# Side-chain replacements in a minibinder against a Burkholderiaceae plasmid stability protein

The target was a plasmid stability protein from Burkholderiaceae, possibly a single domain of it.

Target sequence: MAAIRHRTQLQVGLAGFRPQWDAWCEHRGVTPAEGVRQLIAAALARAPECASPQTGTQLPAPVVGERCKRIYIRLTAAELDAVVHMAAAAGFPTNRWIVALIRARLTGAPQFGEREMVLLAASNRELATIGRFLGAIARACDAMPAQIENSELHLLAGIKNRLDTHLRTVADLVRANLDRWSR

Starting binder: DEYDEIFSEILIAIAKGDEDFLSDKTEKKAKEFLAKKGIDLDKLAKKAGFSKLQIFAVFFLRYFIKKSS

Predicted starting complex, target first:
């Protein structure tokens, strides 16, 4: 039997999320460090007990002195290895993966890793084109009450179709991301 | 950032396909953001036939991508 008993200490900083995390932990009767360990254990076990976030998407403003006291947790070598692998698969550095677990639990919001950000960045040209077109339409709506010609209606329909297709892609990306964190 | 909360709600609304998911507070702040950019949401949606969620998505996704770059 070659199990190593030593635990590795990790440092987790939540900055402006720390008061929300403290409140969540207080409600559950656990320390901030124990709360983090529970989320990690649930993620490693992939247990169905991972529930929807308790609170909505309420985010406090950053606290003055943004260097909130860090949370220290200890993991066995096996736990750390599993966390490192899960973080890498999700496109996060290990510490940021742990922060993403906490933020997802508190807010129910998607937590995007490198893979999702690359996909969103690749779509930026399409969004910029659509945004410029919508801005132009908005200014035209202000400038004149003119009726829209048939050729302009076809252009609008084309832009709507491009936008709908793009938003369906974004919706799929967001749903997959939310599923990742809801376990 | 105040707009991070708005952005999160818009992303979830996109994922659900449900513009009624947005809170009244979020919708009000998102409209104010667009107004500062010279875009009257209600007029644009009515005249051009885009949904509120479509318009919000375009402008807040662009904001998020630029901020995250």
């Amino acid at each position: 039997m070659a199990a190593i008993r030593h635990r590795t200490q990790l440092q987790v900083g939540l900055a402006g999320f720390r008061p929300q995390w403290d409140a969540w932990c207080e409600h559950r009767g656990v320390t901030p460090a124990e709360g983090v360990r529970q989320l990690i254990a649930a993620a490693l076990a992939r247990a169905p007990e991972c529930a929807s976030p308790q609170t909505g998407t309420q985010l406090p403003a950053p606290v003055v002195g943004e260097r909130c006291k860090r949370i220290y947790i200890r993991l066995t070598a096996a736990e750390l290895d599993a966390v490192v692998h899960m973080a890498a698969a999700a496109g996060f550095p290990t510490n940021r993966w742990i922060v993403a677990l906490i933020r997802a639990r508190l807010t129910g919001a998607p937590q995007f890793g490198e893979r999702e950000m690359v996909l969103l960045a690749a779509s930026n040209r399409e969004l910029a084109t659509i945004g410029r077109f919508l801005g132009a339409i908005a200014r035209a709506c202000d400038a004149m009450p003119a009726q829209i010609e048939n050729s302009e209606l076809h252009l609008l329909a084309g832009i709507k179709n491009r936008l709908d297709t793009h938003l369906r892609t974004v919706a799929d990306l967001v749903r997959a991301n939310l599923d990742r964190w809801s376990r | 950032d105040e707009y991070d909360e708005i952005f999160s709600e818009i992303l979830i609304a996109i994922a659900k396909g449900d513009e009624d998911f947005l809170s009244d507070k979020t919708e009000k702040k998102a409209k104010e953001f667009l107004a500062k950019k010279g875009i009257d949401l209600d007029k644009l949606a009515k005249k051009a036939g885009f949904s509120k969620l479509q318009i919000f998505a375009v402008f807040f996704l662009r904001y998020f991508i630029k901020k995250s770059s």

All structures and binding outcomes here were computed, and none was tested by experiment.

## A15Q

In the A15Q candidate, the predicted interaction with the target was preserved. In the binder's first helix, Ala15 had rested on target Val174 and hydrogen-bonded through its backbone to Arg175. Glutamine instead bonded to target Arg168, Asp172 and Arg175, but the binder shifted and lost contact with target Pro110 and Phe112. Gains and losses may have cancelled, and we kept the starting design as the parent sequence.

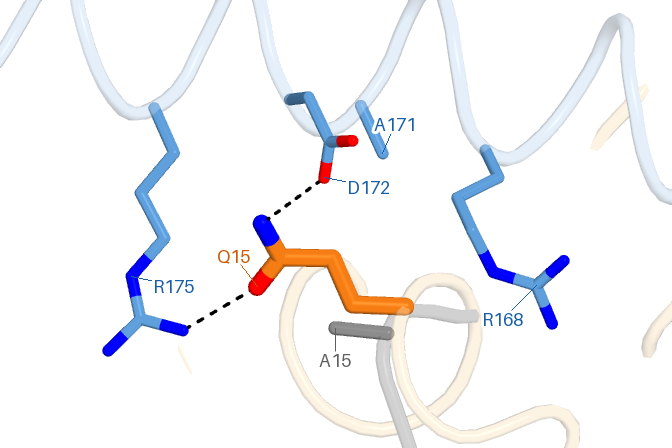
A15Q near target Arg168, Ala171, Asp172 and Arg175, with the old binder laid onto the new pose, the old side chain gray, the new one orange and target residues blue. In every panel, a dashed line is a polar contact in that particular model; a bond that most other predictions lack is treated as absent in the text.

## A15M + L44Q

A15M + L44Q greatly weakened predicted binding. No reliable complex emerged, so we had only the old contacts to read. Leu44, in the binder's third helix, had lain against target Ile137 and Ala138. A polar amide may suit that greasy patch poorly, though methionine at binder position 15 could also have been responsible.

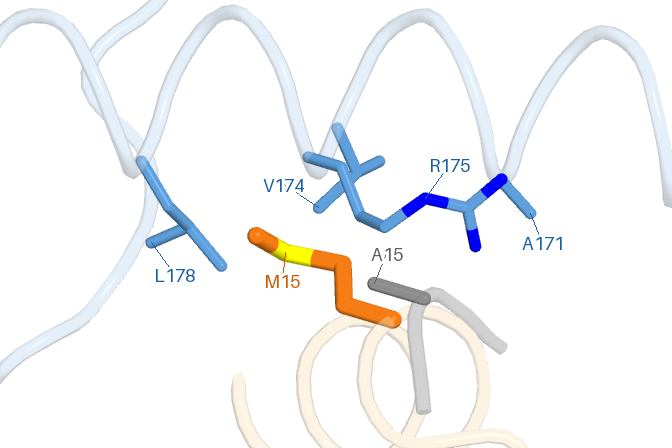
A15M near target Ala171, Val174, Arg175 and Leu178, with the variant laid onto the earlier design's pose.

## G49Y + V58L

The G49Y + V58L candidate was expected to bind far less strongly, and its placement was uncertain. Binder Gly49, in a loop, had made a backbone hydrogen bond to target Lys160, while Val58, in the fourth helix, had nestled against target Ile130, Leu134 and Leu163. Tyrosine might have strained the loop, or leucine crowded the helix.

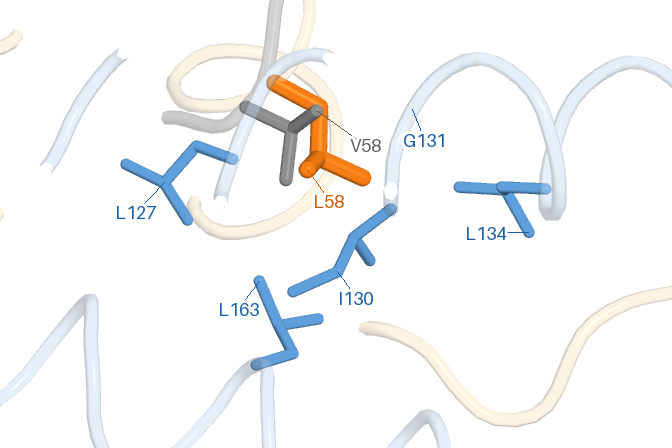
V58L beside target Leu127, Ile130, Gly131, Leu134 and Leu163.

## E5R + A15Q

So, E5R + A15Q versus the parent sequence: the candidate was predicted to bind much more weakly. Binder Gln15 again reached target Arg168 and Asp172, while position 5, in the first helix, had no lasting target contact with either side chain. Since A15Q alone had been neutral, suspicion fell on the charge reversal or the combination, but the contacts did not explain the drop.

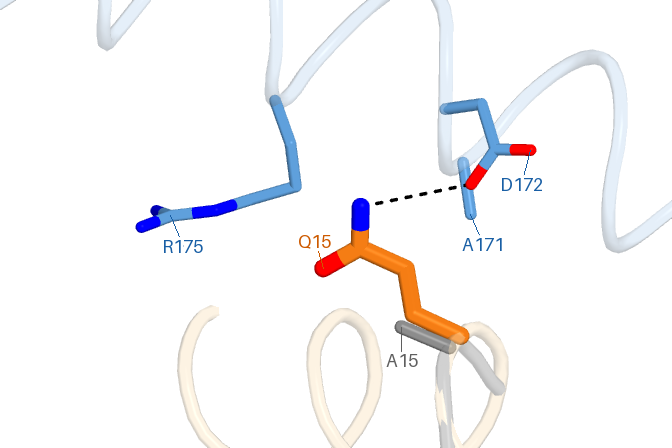
A15Q near target Ala171, Asp172 and Arg175, with the old binder laid onto the new pose.

## R62Q

What R62Q did to predicted binding was improve it. Arg62, in the binder's fourth helix, had leaned on target Leu127 and Ala128. Gln62 instead made a backbone hydrogen bond to target Asn124, and binder Val58 gained contact with target Gly131. A shorter, uncharged side chain perhaps let the helix settle more snugly. This candidate became the parent sequence.

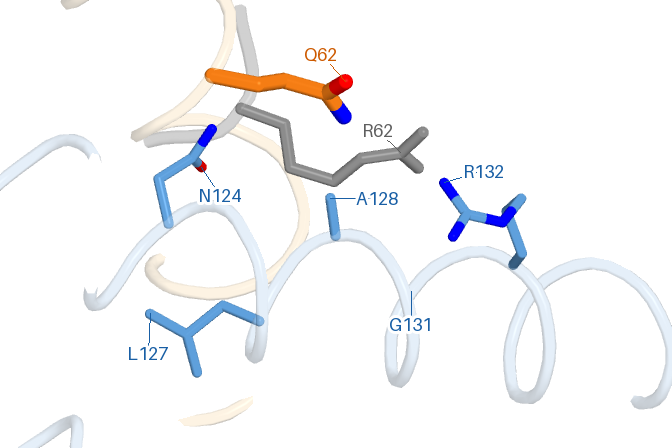
R62Q beside target Asn124, Leu127, Ala128, Gly131 and Arg132.

## L61A

In the L61A candidate, the modelled interaction was severely weakened. Leu61, in the binder's fourth helix, had touched target Asn124. Alanine kept that contact and added Leu127, so the local contacts did not explain the loss. Elsewhere, the binder let go of target Pro110 and Ile159. My inference is that hydrophobic bulk here supported the helix's fit.

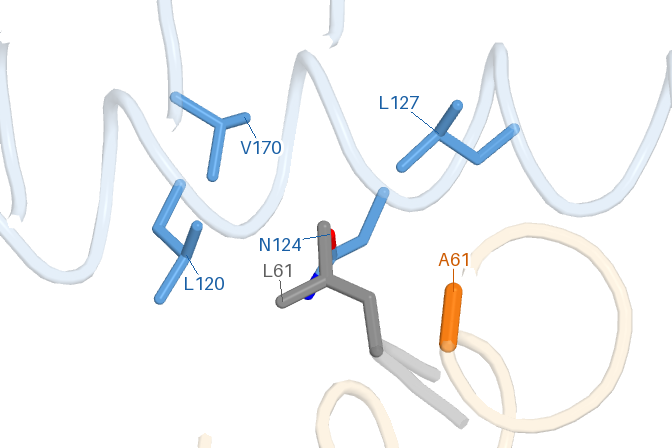
L61A beside target Leu120, Asn124, Leu127 and Val170.

## A15S + K47R

A15S + K47R had essentially no effect on predicted binding. Binder Ser15 kept alanine's contacts with target Val174 and Arg175. In the binder's third helix, Arg47 lay against target Cys141 as lysine had, and added a hydrogen bond to its backbone. These conservative replacements brought no net gain, and neither was kept.

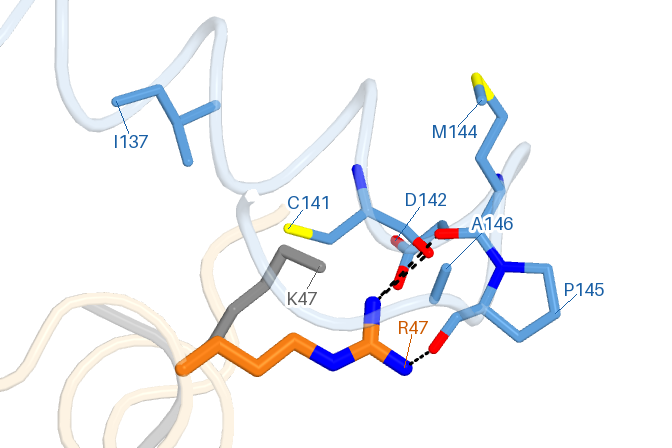
K47R beside target Ile137, Cys141, Asp142, Met144, Pro145 and Ala146.

## L61I + F64Y

The L61I + F64Y candidate was expected to bind more strongly. Both positions lay in the binder's fourth helix. Ile61 retained leucine's contact with target Asn124 and added Leu120 and Val170. Tyr64 retained phenylalanine's contact with target Phe112 and also reached Leu120. Fuller coverage of this hydrophobic patch probably helped, though neither replacement could be credited alone. Both joined R62Q in the new parent sequence.

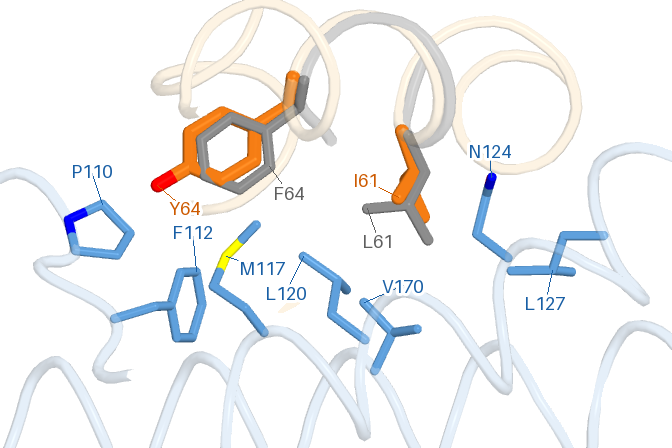
L61I + F64Y beside target Pro110, Phe112, Met117, Leu120, Asn124, Leu127 and Val170.

## S8R + F50M

Set against that parent sequence, S8R + F50M was predicted to bind more weakly. In the binder's first helix, Arg8 settled on target Ala109, which serine had only grazed. In the binder loop, Phe50 had spanned target Leu134, Leu156, Lys160 and Leu163, whereas methionine reached only Leu134 and Leu163. A flexible chain may have filled that pocket less well than a ring, although the arginine could have contributed.

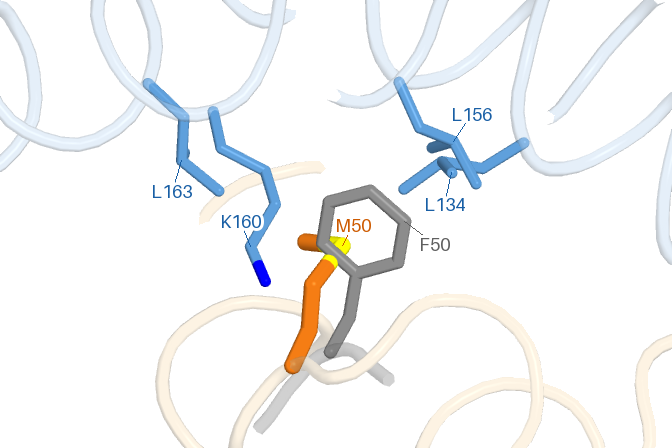
F50M beside target Leu134, Leu156, Lys160 and Leu163.

## A15S + K43E

What A15S + K43E did to computed binding was essentially nothing. Binder Ser15 stayed against target Val174 and Arg175 but lacked the backbone hydrogen bond. In the third helix, replacing Lys43 with glutamate broke the salt bridge to target Asp142. That bridge seemed dispensable, as ion pairs exposed to water often are. We kept the parent sequence.

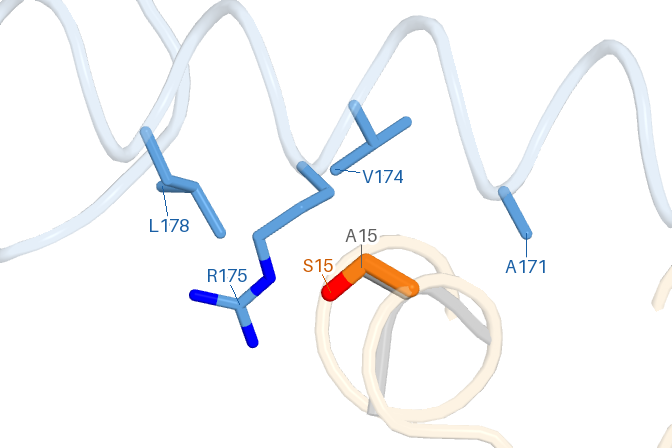
A15S beside target Ala171, Val174, Arg175 and Leu178.

## L11K + I65T

In the L11K + I65T candidate, the predicted interaction was drastically weakened, with no trustworthy arrangement of the chains. Leu11, in the binder's first helix, had covered target Val174. Ile65, in the fourth, had met target Met117, Leu120, Ala121 and Asn124. Both replacements put polar groups on largely nonpolar surfaces, and either could have been costly.

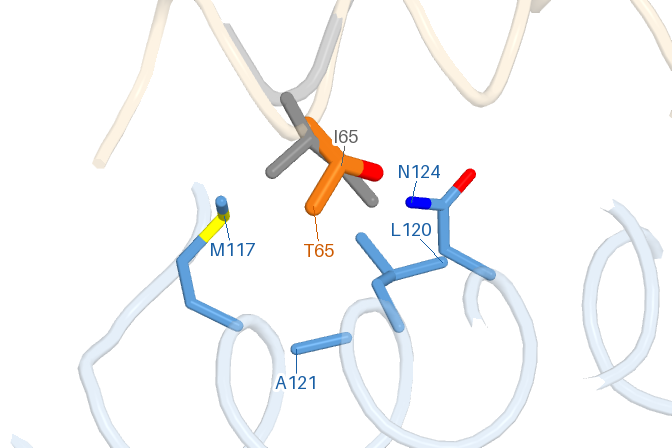
I65T beside target Met117, Leu120, Ala121 and Asn124.

## F50L

F50L left predicted binding about the same. Leucine in the binder loop held on to target Leu134, Lys160 and Leu163 but missed Leu156, and binder Gly49 lost its hydrogen bond to Lys160. Meanwhile, binder Leu44 gained contact with target Leu134. So a bulky aliphatic side chain apparently could stand in for the ring, but the parent sequence kept Phe50.

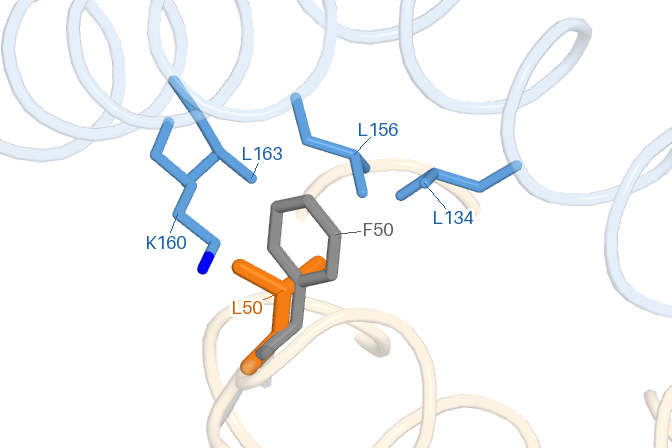
F50L beside target Leu134, Leu156, Lys160 and Leu163.

## I39W + K47H

The I39W + K47H candidate was expected to bind less strongly. At binder loop position 39, tryptophan touched only target Gly135, as isoleucine had. Binder His47 merely brushed target Cys141, where lysine in this parent had lain close and bonded to the backbone. Binder Lys37 also lost its backbone bond to target Arg139. Histidine's shorter reach or tryptophan's bulk may have loosened this region.

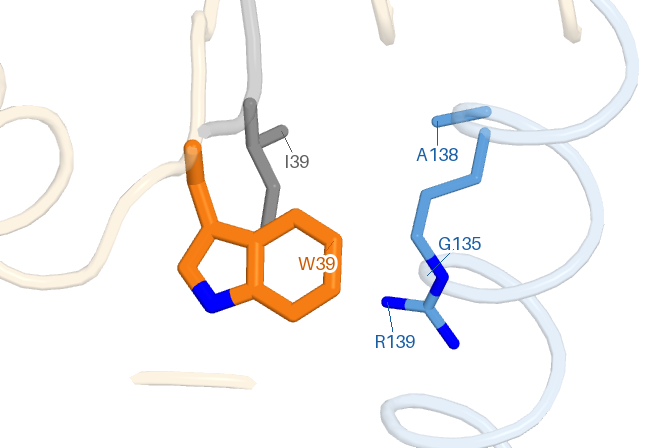
I39W beside target Gly135, Ala138 and Arg139.

## L53Y + V58L

With L53Y + V58L versus the parent sequence, predicted binding was far weaker. In the binder's fourth helix, Tyr53 lost leucine's faint contact with target Leu167. Leu58 retained valine's contacts with target Leu127, Ile130 and Gly131, but lost Leu163. Both candidates containing V58L had now fared very poorly, suggesting little room beside the target glycine, although leucine was never tried there alone.

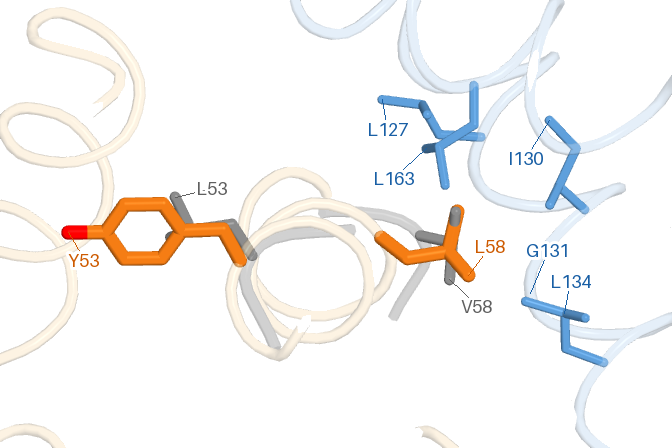
L53Y + V58L near target Leu127, Ile130, Gly131, Leu134 and Leu163.

## A15D + K37W

The effect of A15D + K37W on modelled binding was to reduce it. Binder Asp15 stayed on target Val174 and traded alanine's backbone bond to Arg175 for a salt bridge. In the binder's second helix, Trp37 had no lasting target contact, so the backbone bond to target Arg139 disappeared. The new charge pair may not have repaid those losses, but the replacements could not be separated.

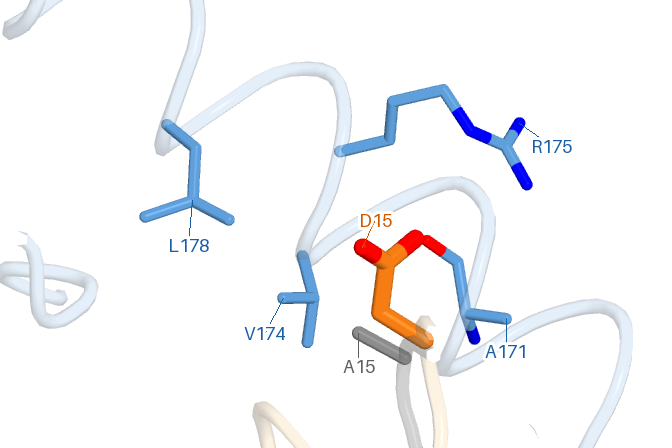
A15D beside target Ala171, Val174, Arg175 and Leu178.

## F50A + Q62T

In the F50A + Q62T candidate, the computed interaction was greatly weakened. Binder Thr62 still hydrogen-bonded to target Asn124, but Ala50 lost all of phenylalanine's contacts with target Leu134, Leu156, Lys160 and Leu163. The emptied pocket was the likelier cause, consistent with leucine being tolerated there, though threonine could have shared the blame.

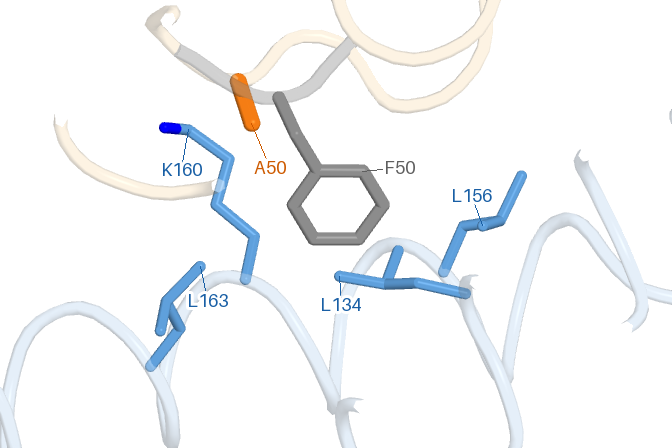
F50A beside target Leu134, Leu156, Lys160 and Leu163.

## A15K + Y64F

A15K + Y64F weakened predicted binding. Binder Lys15 formed a salt bridge with target Asp172 but gave up alanine's contacts with Val174 and Arg175. Binder Phe64 no longer held target Phe112 or Leu120. Phenylalanine had reached Phe112 in the starting design, so this loss may have reflected a repositioned binder as much as the missing hydroxyl.

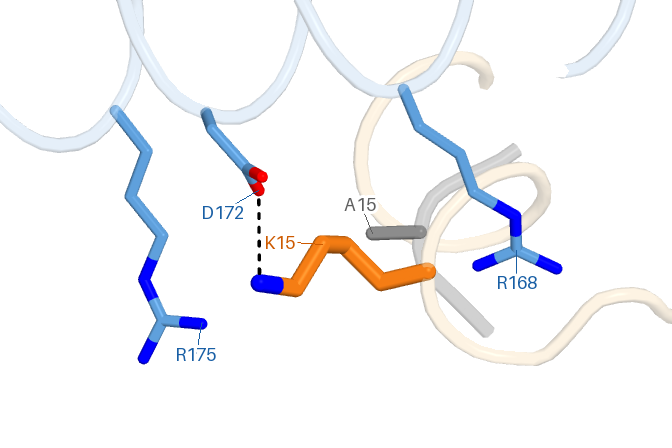
A15K near target Arg168, Asp172 and Arg175, with the old binder laid onto the new pose.

## A48V

The A48V candidate was expected to bind about as strongly as the parent sequence. In the binder's third helix, valine gained contact with target Ile137 and Leu156, but the backbone bonds from binder positions 48 and 49 to target Lys160 vanished. Added hydrophobic contact seemingly offset lost hydrogen bonding, and we kept alanine.

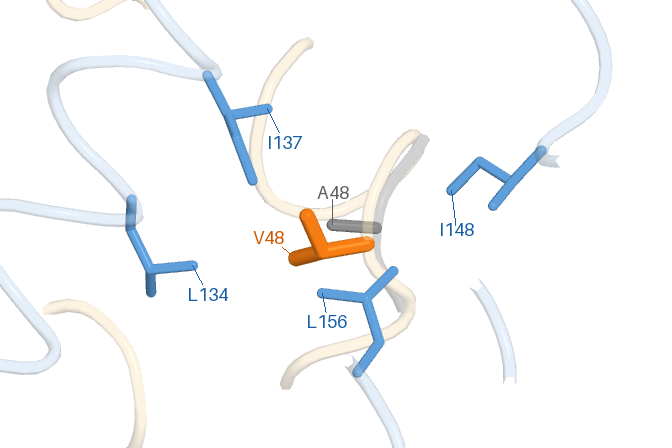
A48V beside target Leu134, Ile137, Ile148 and Leu156.

## The resulting design and the target's preferences

The best design carried L61I + R62Q + F64Y. Its interface was modelled with confidence, and its predicted binding was far better than that of the starting design.

Final binder: DEYDEIFSEILIAIAKGDEDFLSDKTEKKAKEFLAKKGIDLDKLAKKAGFSKLQIFAVFFIQYYIKKSS

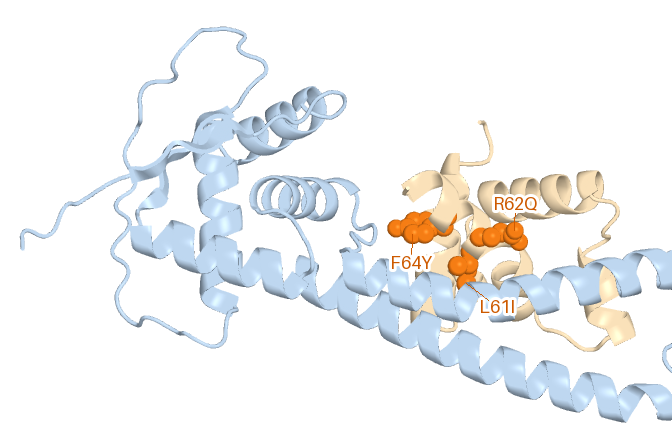
The whole final complex, with the target pale blue, the binder pale orange and the side chains that differ from the start as orange spheres.

So what did this target want? The predictions favored a binder whose fourth helix laid well-fitted hydrophobic side chains along the target's helical surface. That meant compact Val58 by target Gly131, bulky Ile61 and aromatic Tyr64 around target Leu120, and Ile65 toward target Met117. At binder position 62, near target Asn124, they preferred neutral glutamine to arginine, the only gain traced to a single replacement.

Beyond that helix, they favored phenylalanine or leucine at binder position 50, in the pocket by target Leu134 and Leu163. They also favored keeping binder Leu11 and Leu44 nonpolar and Gly49 unchanged, though that evidence came from paired replacements. Binder position 15 tolerated alanine, serine or glutamine, and position 47 lysine or arginine.

The predictions argued against shrinking binder position 61 to alanine and, less conclusively, against alanine at 50, leucine at 58 or polar side chains on the hydrophobic patches. Candidates that added salt bridges at position 15 scored worse, and one that lost the bridge at 43 held steady. On this surface, the predictions favored close nonpolar fit over extra charge pairs.